Substitutions in a nanobody designed against Escherichia coli AriR

Target, the regulatory protein AriR: MLEDTTIHNAITDKALSSYFRSSGNLLEEESAVLGQAVTNLMLSGDNVNNKNIILSLIHSLETTNDILKADVIRKTLEIVLRYTADDM

Starting nanobody (numbered sequentially, not by an antibody scheme): QWQLVESGGGLVQAGGSLRLSCTASGFTSGPFLIGWYRQTAGNEREWVAFIARGGLTIYADSVKGRFTISRDNAKNTVYLQMNSLKPEDTAVYYCAAWDDSDDSADPYWGQGTPVTVSS

Co-folded model of the target and the binder:
Amino acid sequence: MLEDTTIHNAITDKALSSYFRSSGNLLEEESAVLGQAVTNLMLSGDNVNNKNIILSLIHSLETTNDILKADVIRKTLEIVLRYTADDM
Amino acid sequence: QWQLVESGGGLVQAGGSLRLSCTASGFTSGPFLIGWYRQTAGNEREWVAFIARGGLTIYADSVKGRFTISRDNAKNTVYLQMNSLKPEDTAVYYCAAWDDSDDSADPYWGQGTPVTVSS
Repeated sequence: MLEDTTIHNAITDKALSSYFRSSGNLLEEESAVLGQAVTNLMLSGDNVNNKNIILSLIHSLETTNDILKADVIRKTLEIVLRYTADDM
Repeated sequence: QWQLVESGGGLVQAGGSLRLSCTASGFTSGPFLIGWYRQTAGNEREWVAFIARGGLTIYADSVKGRFTISRDNAKNTVYLQMNSLKPEDTAVYYCAAWDDSDDSADPYWGQGTPVTVSS
């Protein structure tokens, strides 16, 4: 299981982090996908910013053969894209 | 230095079509993701459609089936074909791109091209 507090503290976009934390069980699968992307970035020593999360999610989506998993990854990516415009 | 230049905006009747272009320059290997946000007066920018280097496309629900994003690598240009336009599509459309060849966290933005769809 992903460590929720550690994951969300690593995310530099606090509005994005807050949206996922406030969702409860509604975005459970999307939060797990986001958490894995953030974990991978932290392990690589990469900055946990929206650009790198987007890159990670696109790679996952392009390599996933499971239609149901791909849908969850796509929805996660769409949420990140929504919040990325606010960084400007 | 990256430059993104949009074109193709204008005034069109509801039900009509427009094609937006975004030409990118200054890329070493091209962006890993490039596409469009749009913004209406008094609102935040909302994402519309994106195409990845590998060819993956994504569309906002409000435009699925009506808009098509495509890329011409020889011209370093991305197109947004907008069909069956509605008054709610009225916005300034901004090209946005992310480059994985530098450490910048921010996307690159174009200047915007206005689209007006009259009823």

All structures and outcomes described here were predicted rather than measured, and real binding may differ.

(1) Incorporating L56I and I58L in binder CDR2 was predicted to leave affinity about the same. Binder residue 56 still lay against target L61 and E62, and residue 58 against target L77, as might be expected on exchanging similar aliphatic side chains. The backbone of binder T57 gained a hydrogen bond to target R74, without evident benefit. The starting design remained the reference, meaning the best design so far.

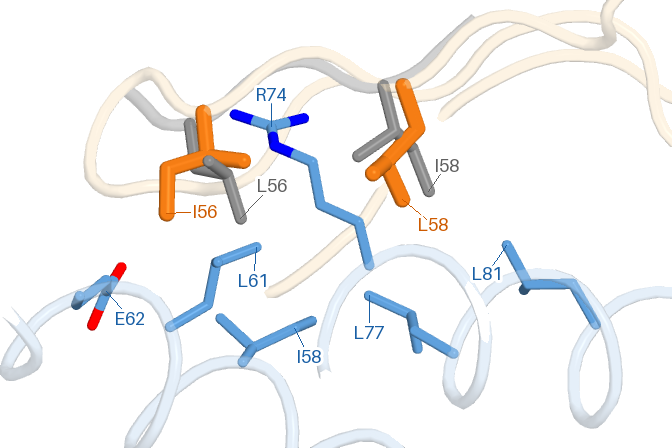
L56I and I58L near target L61, E62, R74 and L77, with old side chains in gray, new ones in orange and target residues in blue. Each close-up shows one of several predicted models, with close polar atoms joined by dashes; the discussion ignores those that don't recur across predictions.

(2) Modelled binding of the A52Y (CDR2) and D99Y (CDR3) mutant was weaker than that of the reference. Binder Y52 rested on target I58 and E62, which alanine had only grazed, and Y99 kept the backbone hydrogen bond to target K51. However, binder I58 left target L77, and binder D102 lost its salt bridge to target K51. Either bulky ring may have disturbed its neighbours. Neither was kept.

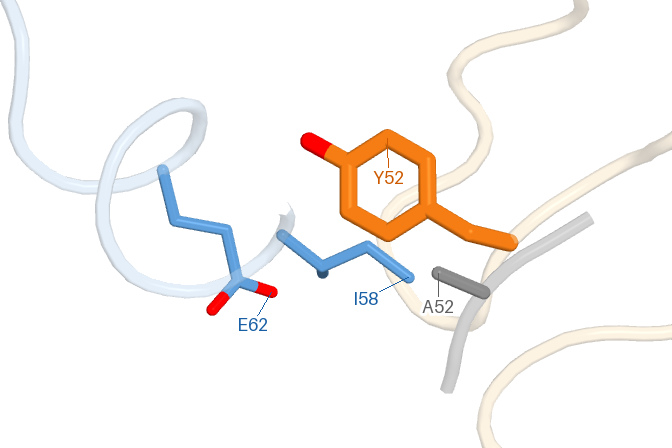
A52Y beside target I58 and E62.

(3) L56A (CDR2) with S104W (CDR3) amounted to a neutral change in predicted binding. The shortened binder residue 56 touched target L61 but no longer E62, while W104 preserved a backbone hydrogen bond to target K51. Binder A52 settled against target I58, and the backbones of binder G54 and T57 bonded to target E62 and R74, respectively, but binder A105 left target N49. Gains and losses may have cancelled, and the reference stood.

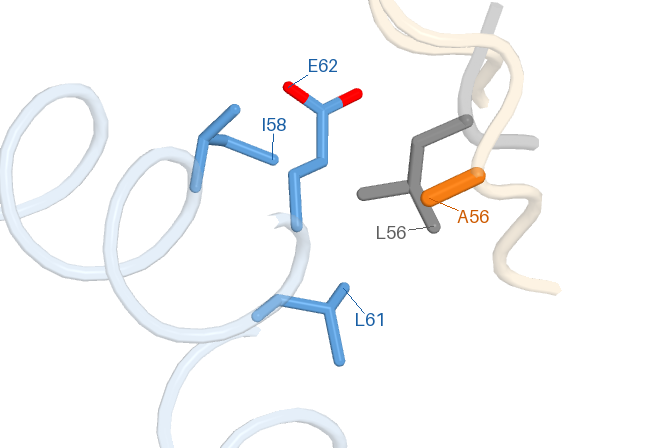
L56A with target I58, L61 and E62.

(4) Introducing L56V (CDR2) and A105S (CDR3) was expected to reduce affinity slightly. Binder residue 56 still met target L61 and E62, and residue 105 still met target N49. Binder R45 reached target A85, the binder T57 backbone bonded to target R74, and binder E44 no longer sat near the like charge of target D86. These contacts did not explain the small decline, and the mutant was dropped.

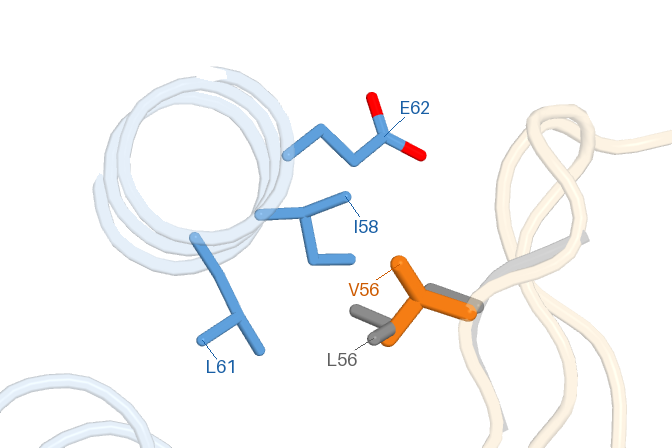
L56V alongside target I58, L61 and E62.

(5) For the CDR2 mutant carrying F50V and A52M, computed binding strength was higher than for the reference. Binder V50 maintained contact with target L81. Whereas alanine had scarcely reached the target, binder M52 lay against target I58 and L61, and binder I58 added a contact with target E78. The long, flexible methionine plausibly filled space over this hydrophobic helical surface, although its effect was not separated from that of F50V. This mutant became the reference.

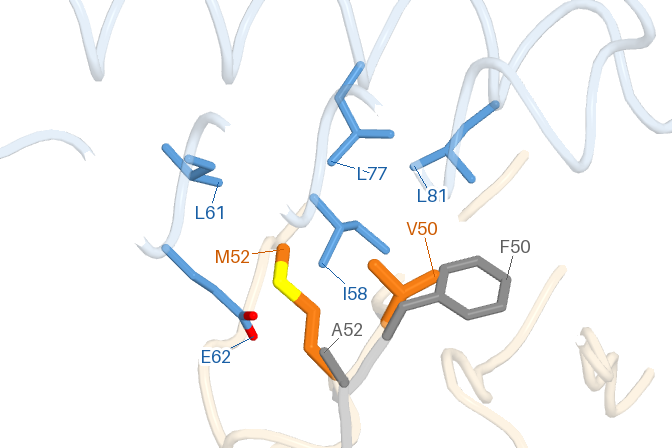
A52M and F50V facing target I58, L61, E62, L77 and L81.

(6) The CDR3 pair A105P and D106G was, by prediction, a neutral change. Proline took over alanine's contact with target N49. Binder D106 had been near the like-charged target D87, whereas glycine only brushed target K51. Removing the charge brought no net gain, suggesting that any repulsion was mild or was offset. The reference was unchanged.

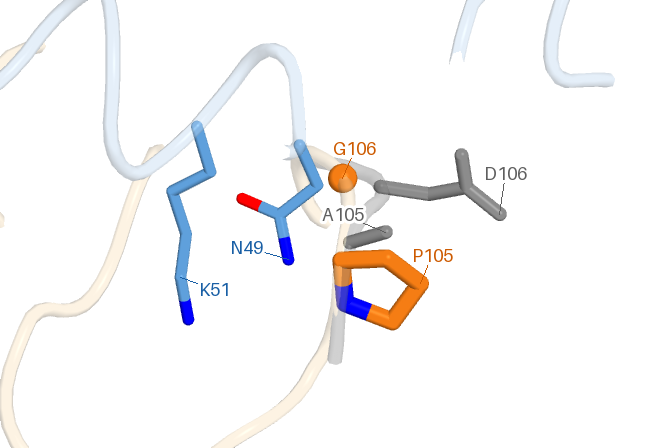
A105P and D106G near target N49 and K51.

(7) Incorporating L33Y (CDR1) and A105E (CDR3) was predicted to reduce affinity greatly. Binder residue 33 moved from target I58 to L81, and the nanobody shifted on the target. Binder E105 gained a hydrogen bond to target N49, but framework Y37 traded its bond to the target L81 backbone for one to T84. Binder W47 also lost its packing against target E78, as did binder M52 against target L61. The larger ring at position 33 may have forced the shift, though A105E could have contributed. Both were discarded.

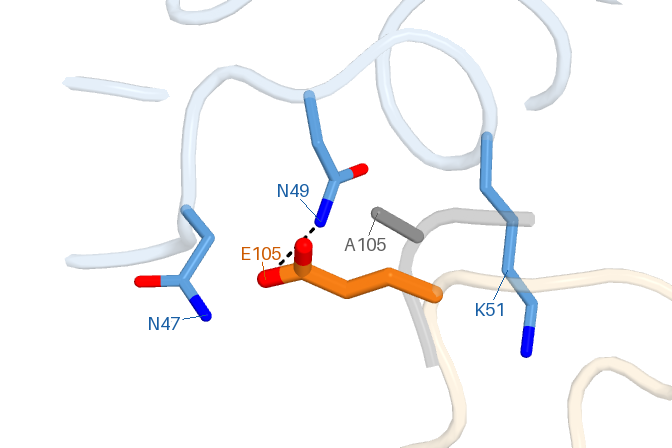
A105E with target N47, N49 and K51.

(8) With Y59S (CDR2) and W98Y (CDR3), modelled binding fell below that of the reference. Binder residue 59 was marginal to target E78 in either form. Binder Y98 retained tryptophan's contacts with target K51, I54 and T84 but not L81. Among other rearrangements, binder I58 moved from target E78 to L81, and binder P107 left target T84. A smaller ring bearing a hydroxyl may have suited this largely nonpolar site less well, but Y59S could not be excluded as a cause. The reference was retained.

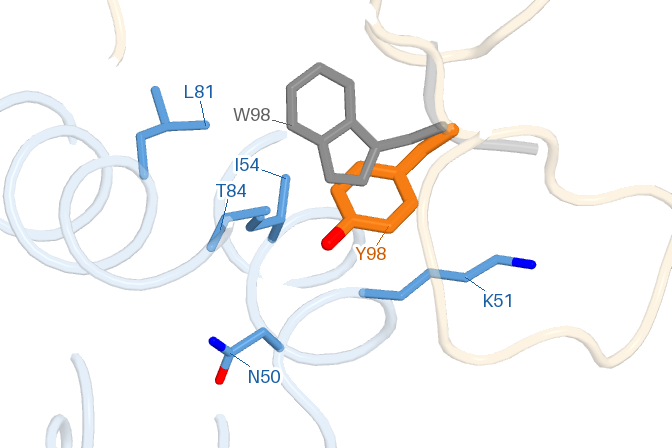
W98Y among target K51, I54, L81 and T84.

(9) M52I (CDR2) with S104D (CDR3) was a large setback for predicted binding. Binder I52 contacted target I58 and E62 rather than I58 and L61, while D104 kept the backbone bond to target K51. Binder L33, I58 and W98 lost target I58, R74 and I54, respectively, and binder D61 approached the like-charged target E78. The shorter, β-branched isoleucine may have been a poor replacement for methionine, although the added aspartate could also have mattered. Neither was carried forward.

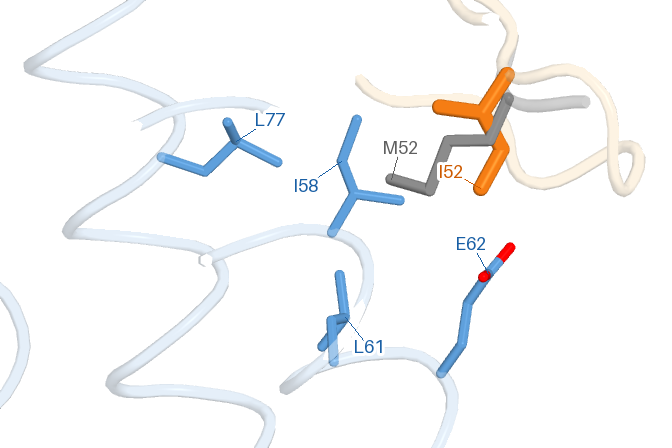
M52I near target I58, L61, E62 and L77.

(10) Adding S104Y and A105P to CDR3 was expected to raise affinity slightly. Binder residue 104 still bonded through its backbone to target K51, and residue 105 still lay against target N49, so the contacts offered no explanation. Proline can stiffen a loop, but it had given no gain alongside D106G, and the benefit could not be assigned to it alone. Both substitutions entered the reference.

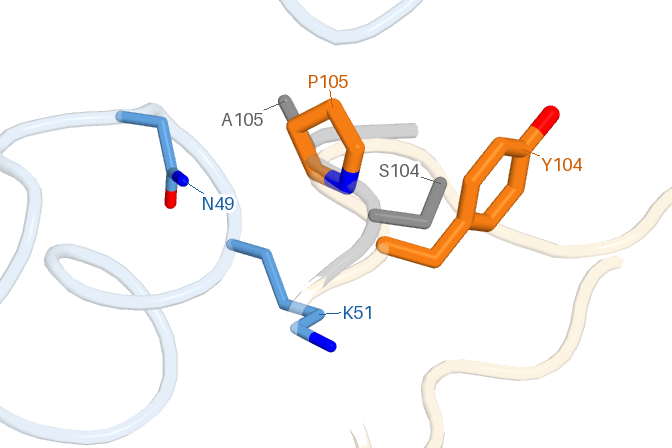
S104Y and A105P beside target N49 and K51.

(11) For the mutant combining V50F and L56I (CDR2) with W98F and D99S (CDR3), computed binding was slightly stronger than for the reference. The restored binder F50 stayed on target L81, and binder I56 reached target E62 as well as L61. Binder F98 gave up target K51 but held I54, T84 and L81, the last of which tyrosine had lost. Binder S99 preserved the backbone bond to target K51, while binder I58 left target E78. A wholly nonpolar ring thus appeared sufficient at position 98, though no single substitution could be credited. All four were adopted into the reference.

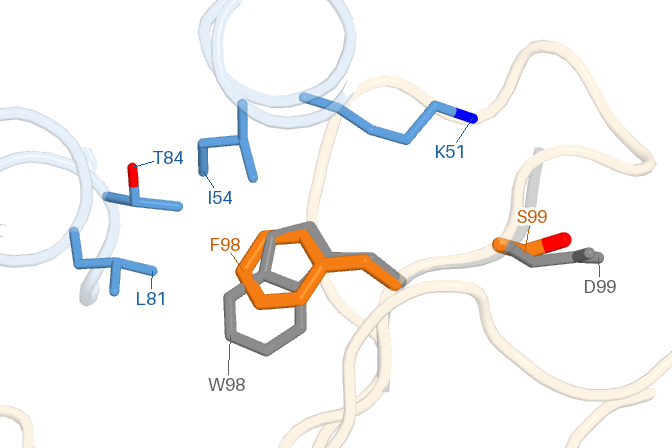
W98F and D99S with target K51, I54, L81 and T84.

(12) F32Y (CDR1) with I58F (CDR2) represented a large loss in predicted affinity. Binder F32 had covered target K51, I54, L55 and I58. Tyrosine kept the latter two but left K51 and I54, forming hydrogen bonds to target H59 and E62. Binder F58 added target L61 to its contacts with R74 and L77, while binder I56 lost target E62 and binder P105 lost target N49. The hydroxyl may have drawn ring 32 out of its hydrophobic seat, or the larger residue 58 may have crowded CDR2. The mutant was set aside.

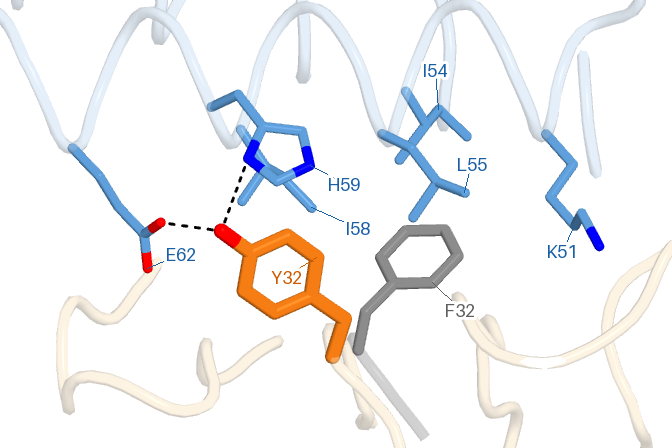
F32Y among target K51, I54, L55, I58, H59 and E62.

(13) Incorporating M52A, R53G, G54S and I56L in CDR2 was predicted to lower affinity. Binder A52 lost methionine's packing against target I58 and L61, and binder L56 touched only target L61. Binder residue 53 made no consistent contact before or after, whereas S54 gained a hydrogen bond to target E62. Binder F32 and L33 both withdrew from target I58. Uncovering that hydrophobic side chain probably cost more than the new contacts returned, and the reference stood.

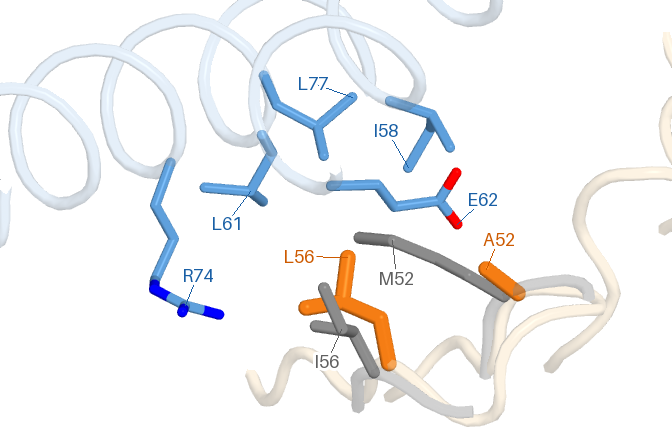
M52A and I56L near target I58, L61, E62, R74 and L77.

(14) With M52I and I56F (CDR2) plus P105A and P107L (CDR3), modelled binding was far weaker than for the reference. Binder I52 again exchanged target L61 for E62, and binder F56 exchanged target E62 for R74. Binder residues 105 and 107 left target N49 and T84 for K51, with the A105 backbone bonding to target N52. Binder F32 lost target K51 and I54, and binder L33 lost target I58. Both M52I mutants had therefore loosened CDR1 packing, which implicated isoleucine without isolating it, since removing the prolines may also have reshaped CDR3. None of the four was kept.

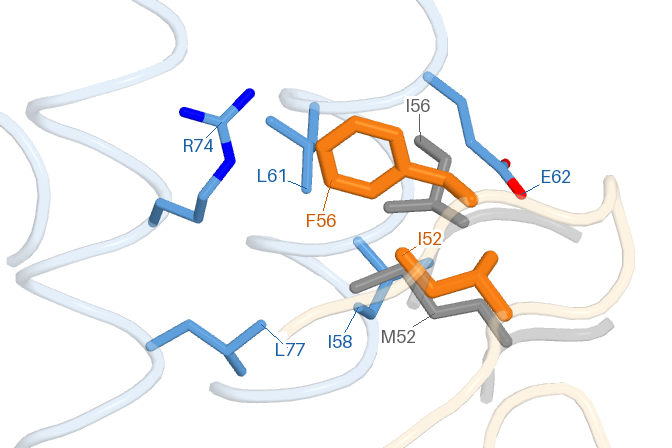
M52I and I56F facing target I58, L61, E62, R74 and L77.

(15) L33D (CDR1) with D106R (CDR3) was a severe setback in the predictions. Binder R106 replaced a like-charge pairing with a salt bridge to target D87. Binder D33 remained against target I58, however, placing a carboxylate on a nonpolar surface, and neighbouring F32 lost target K51, I54 and L55. The cost of desolvating that charge and disrupting CDR1 likely exceeded any benefit from the salt bridge. The reference was unchanged.

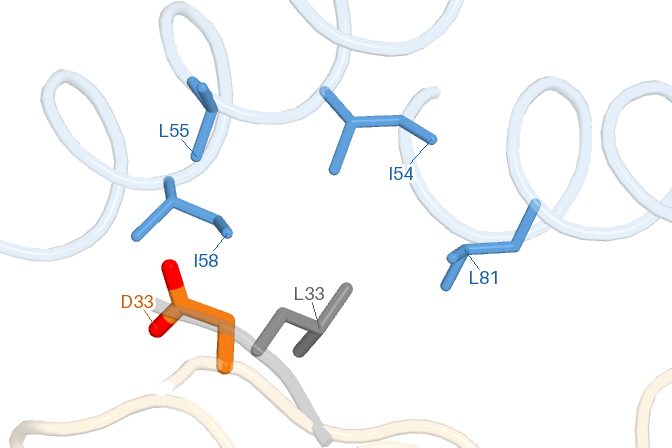
L33D with target I54, L55, I58 and L81.

(16) Introducing F50I (CDR2) and S99D (CDR3) was expected to reduce affinity sharply. Unlike phenylalanine, binder I50 hardly reached target L81, and binder F98 also lost L81 while gaining target K51. Binder D99 kept the backbone bond to target K51, and framework Q39 and R45 gained hydrogen bonds to the target M88 backbone. Because earlier references had carried D99, poor coverage of target L81 seemed the likelier cause. Valine at position 50 had maintained that contact, perhaps helped by the larger W98 then present. The mutant was dropped.

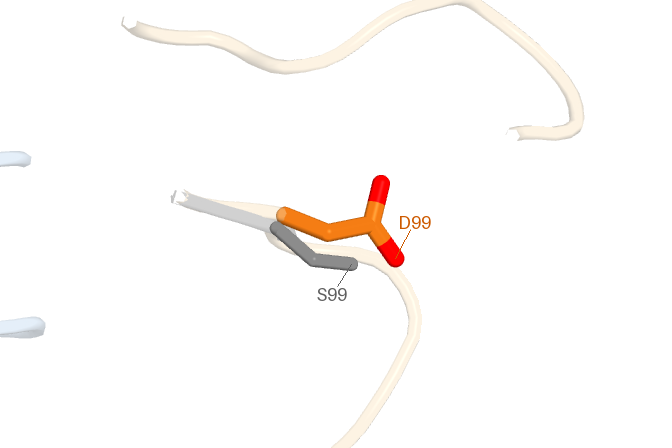
S99D, with no target residue near enough to be drawn.

(17) Computed binding of the Y59R (CDR2) and D100S (CDR3) mutant was about level with the reference. Before and after substitution, binder residues 59 and 100 only skimmed target E78 and L55, respectively, which may explain why changing their charge mattered little. Binder F98 gained target K51, while binder P105 and P107 lost target N49 and T84. The reference was retained.

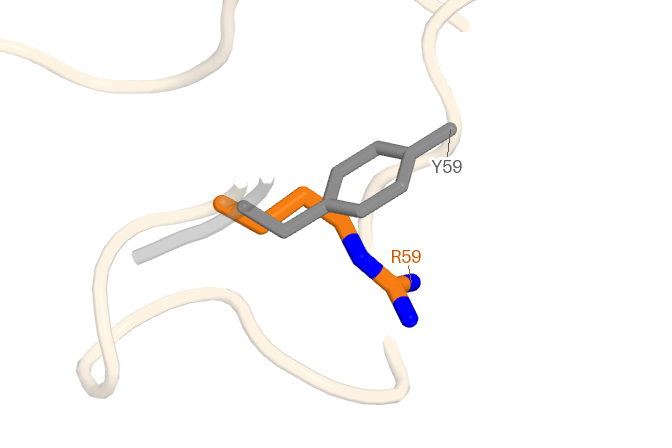
Y59R, with no target residue within drawing range.

The best design overall was mutant 11, which was predicted to bind far better than the starting nanobody, with a confidently modelled interface. It carried A52M, L56I, W98F, D99S, S104Y and A105P, position 50 having returned to phenylalanine.

Final nanobody: QWQLVESGGGLVQAGGSLRLSCTASGFTSGPFLIGWYRQTAGNEREWVAFIMRGGITIYADSVKGRFTISRDNAKNTVYLQMNSLKPEDTAVYYCAAFSDSDDYPDPYWGQGTPVTVSS

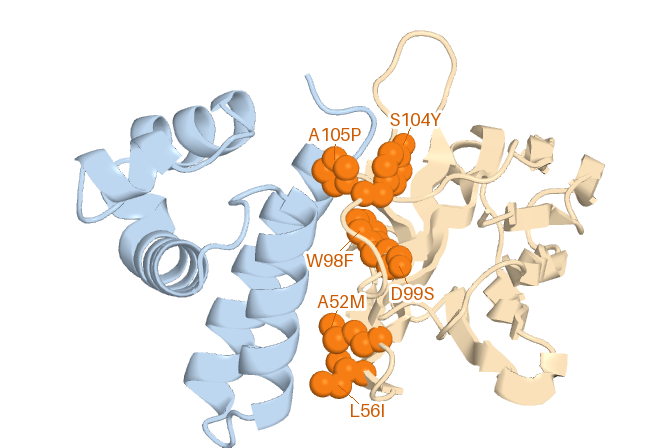
The final complex, with the target in pale blue, the binder in pale orange and side chains differing from the start as orange spheres.

Taken together, the predictions favored nonpolar coverage of the helical surface formed by target I54, L55, I58, L61, L77 and L81, although substitutions were always combined and individual roles remained inferences. On the binder, they favored phenylalanine at 32, leucine at 33, a long, flexible methionine at 52, aliphatic residues at 56 and 58, and phenylalanine or tryptophan at 98. Position 50 served best when it reached target L81, as phenylalanine did and as valine did alongside W98. Around this core, framework Y37 and W47 bonded to the target backbone, and binder D102 formed a salt bridge with target K51. Binder residues 99 and 104 held that lysine through their backbones whatever the side chain, and Y104 with P105 gave a slight predicted advantage.

The predictions disfavored mutants with tyrosine at binder position 32, 33, 52 or 98, aspartate at 33, isoleucine at 50 or 52, or a return to alanine at 52. New hydrogen bonds and a new salt bridge did not rescue predicted affinity when the central hydrophobic packing was lost.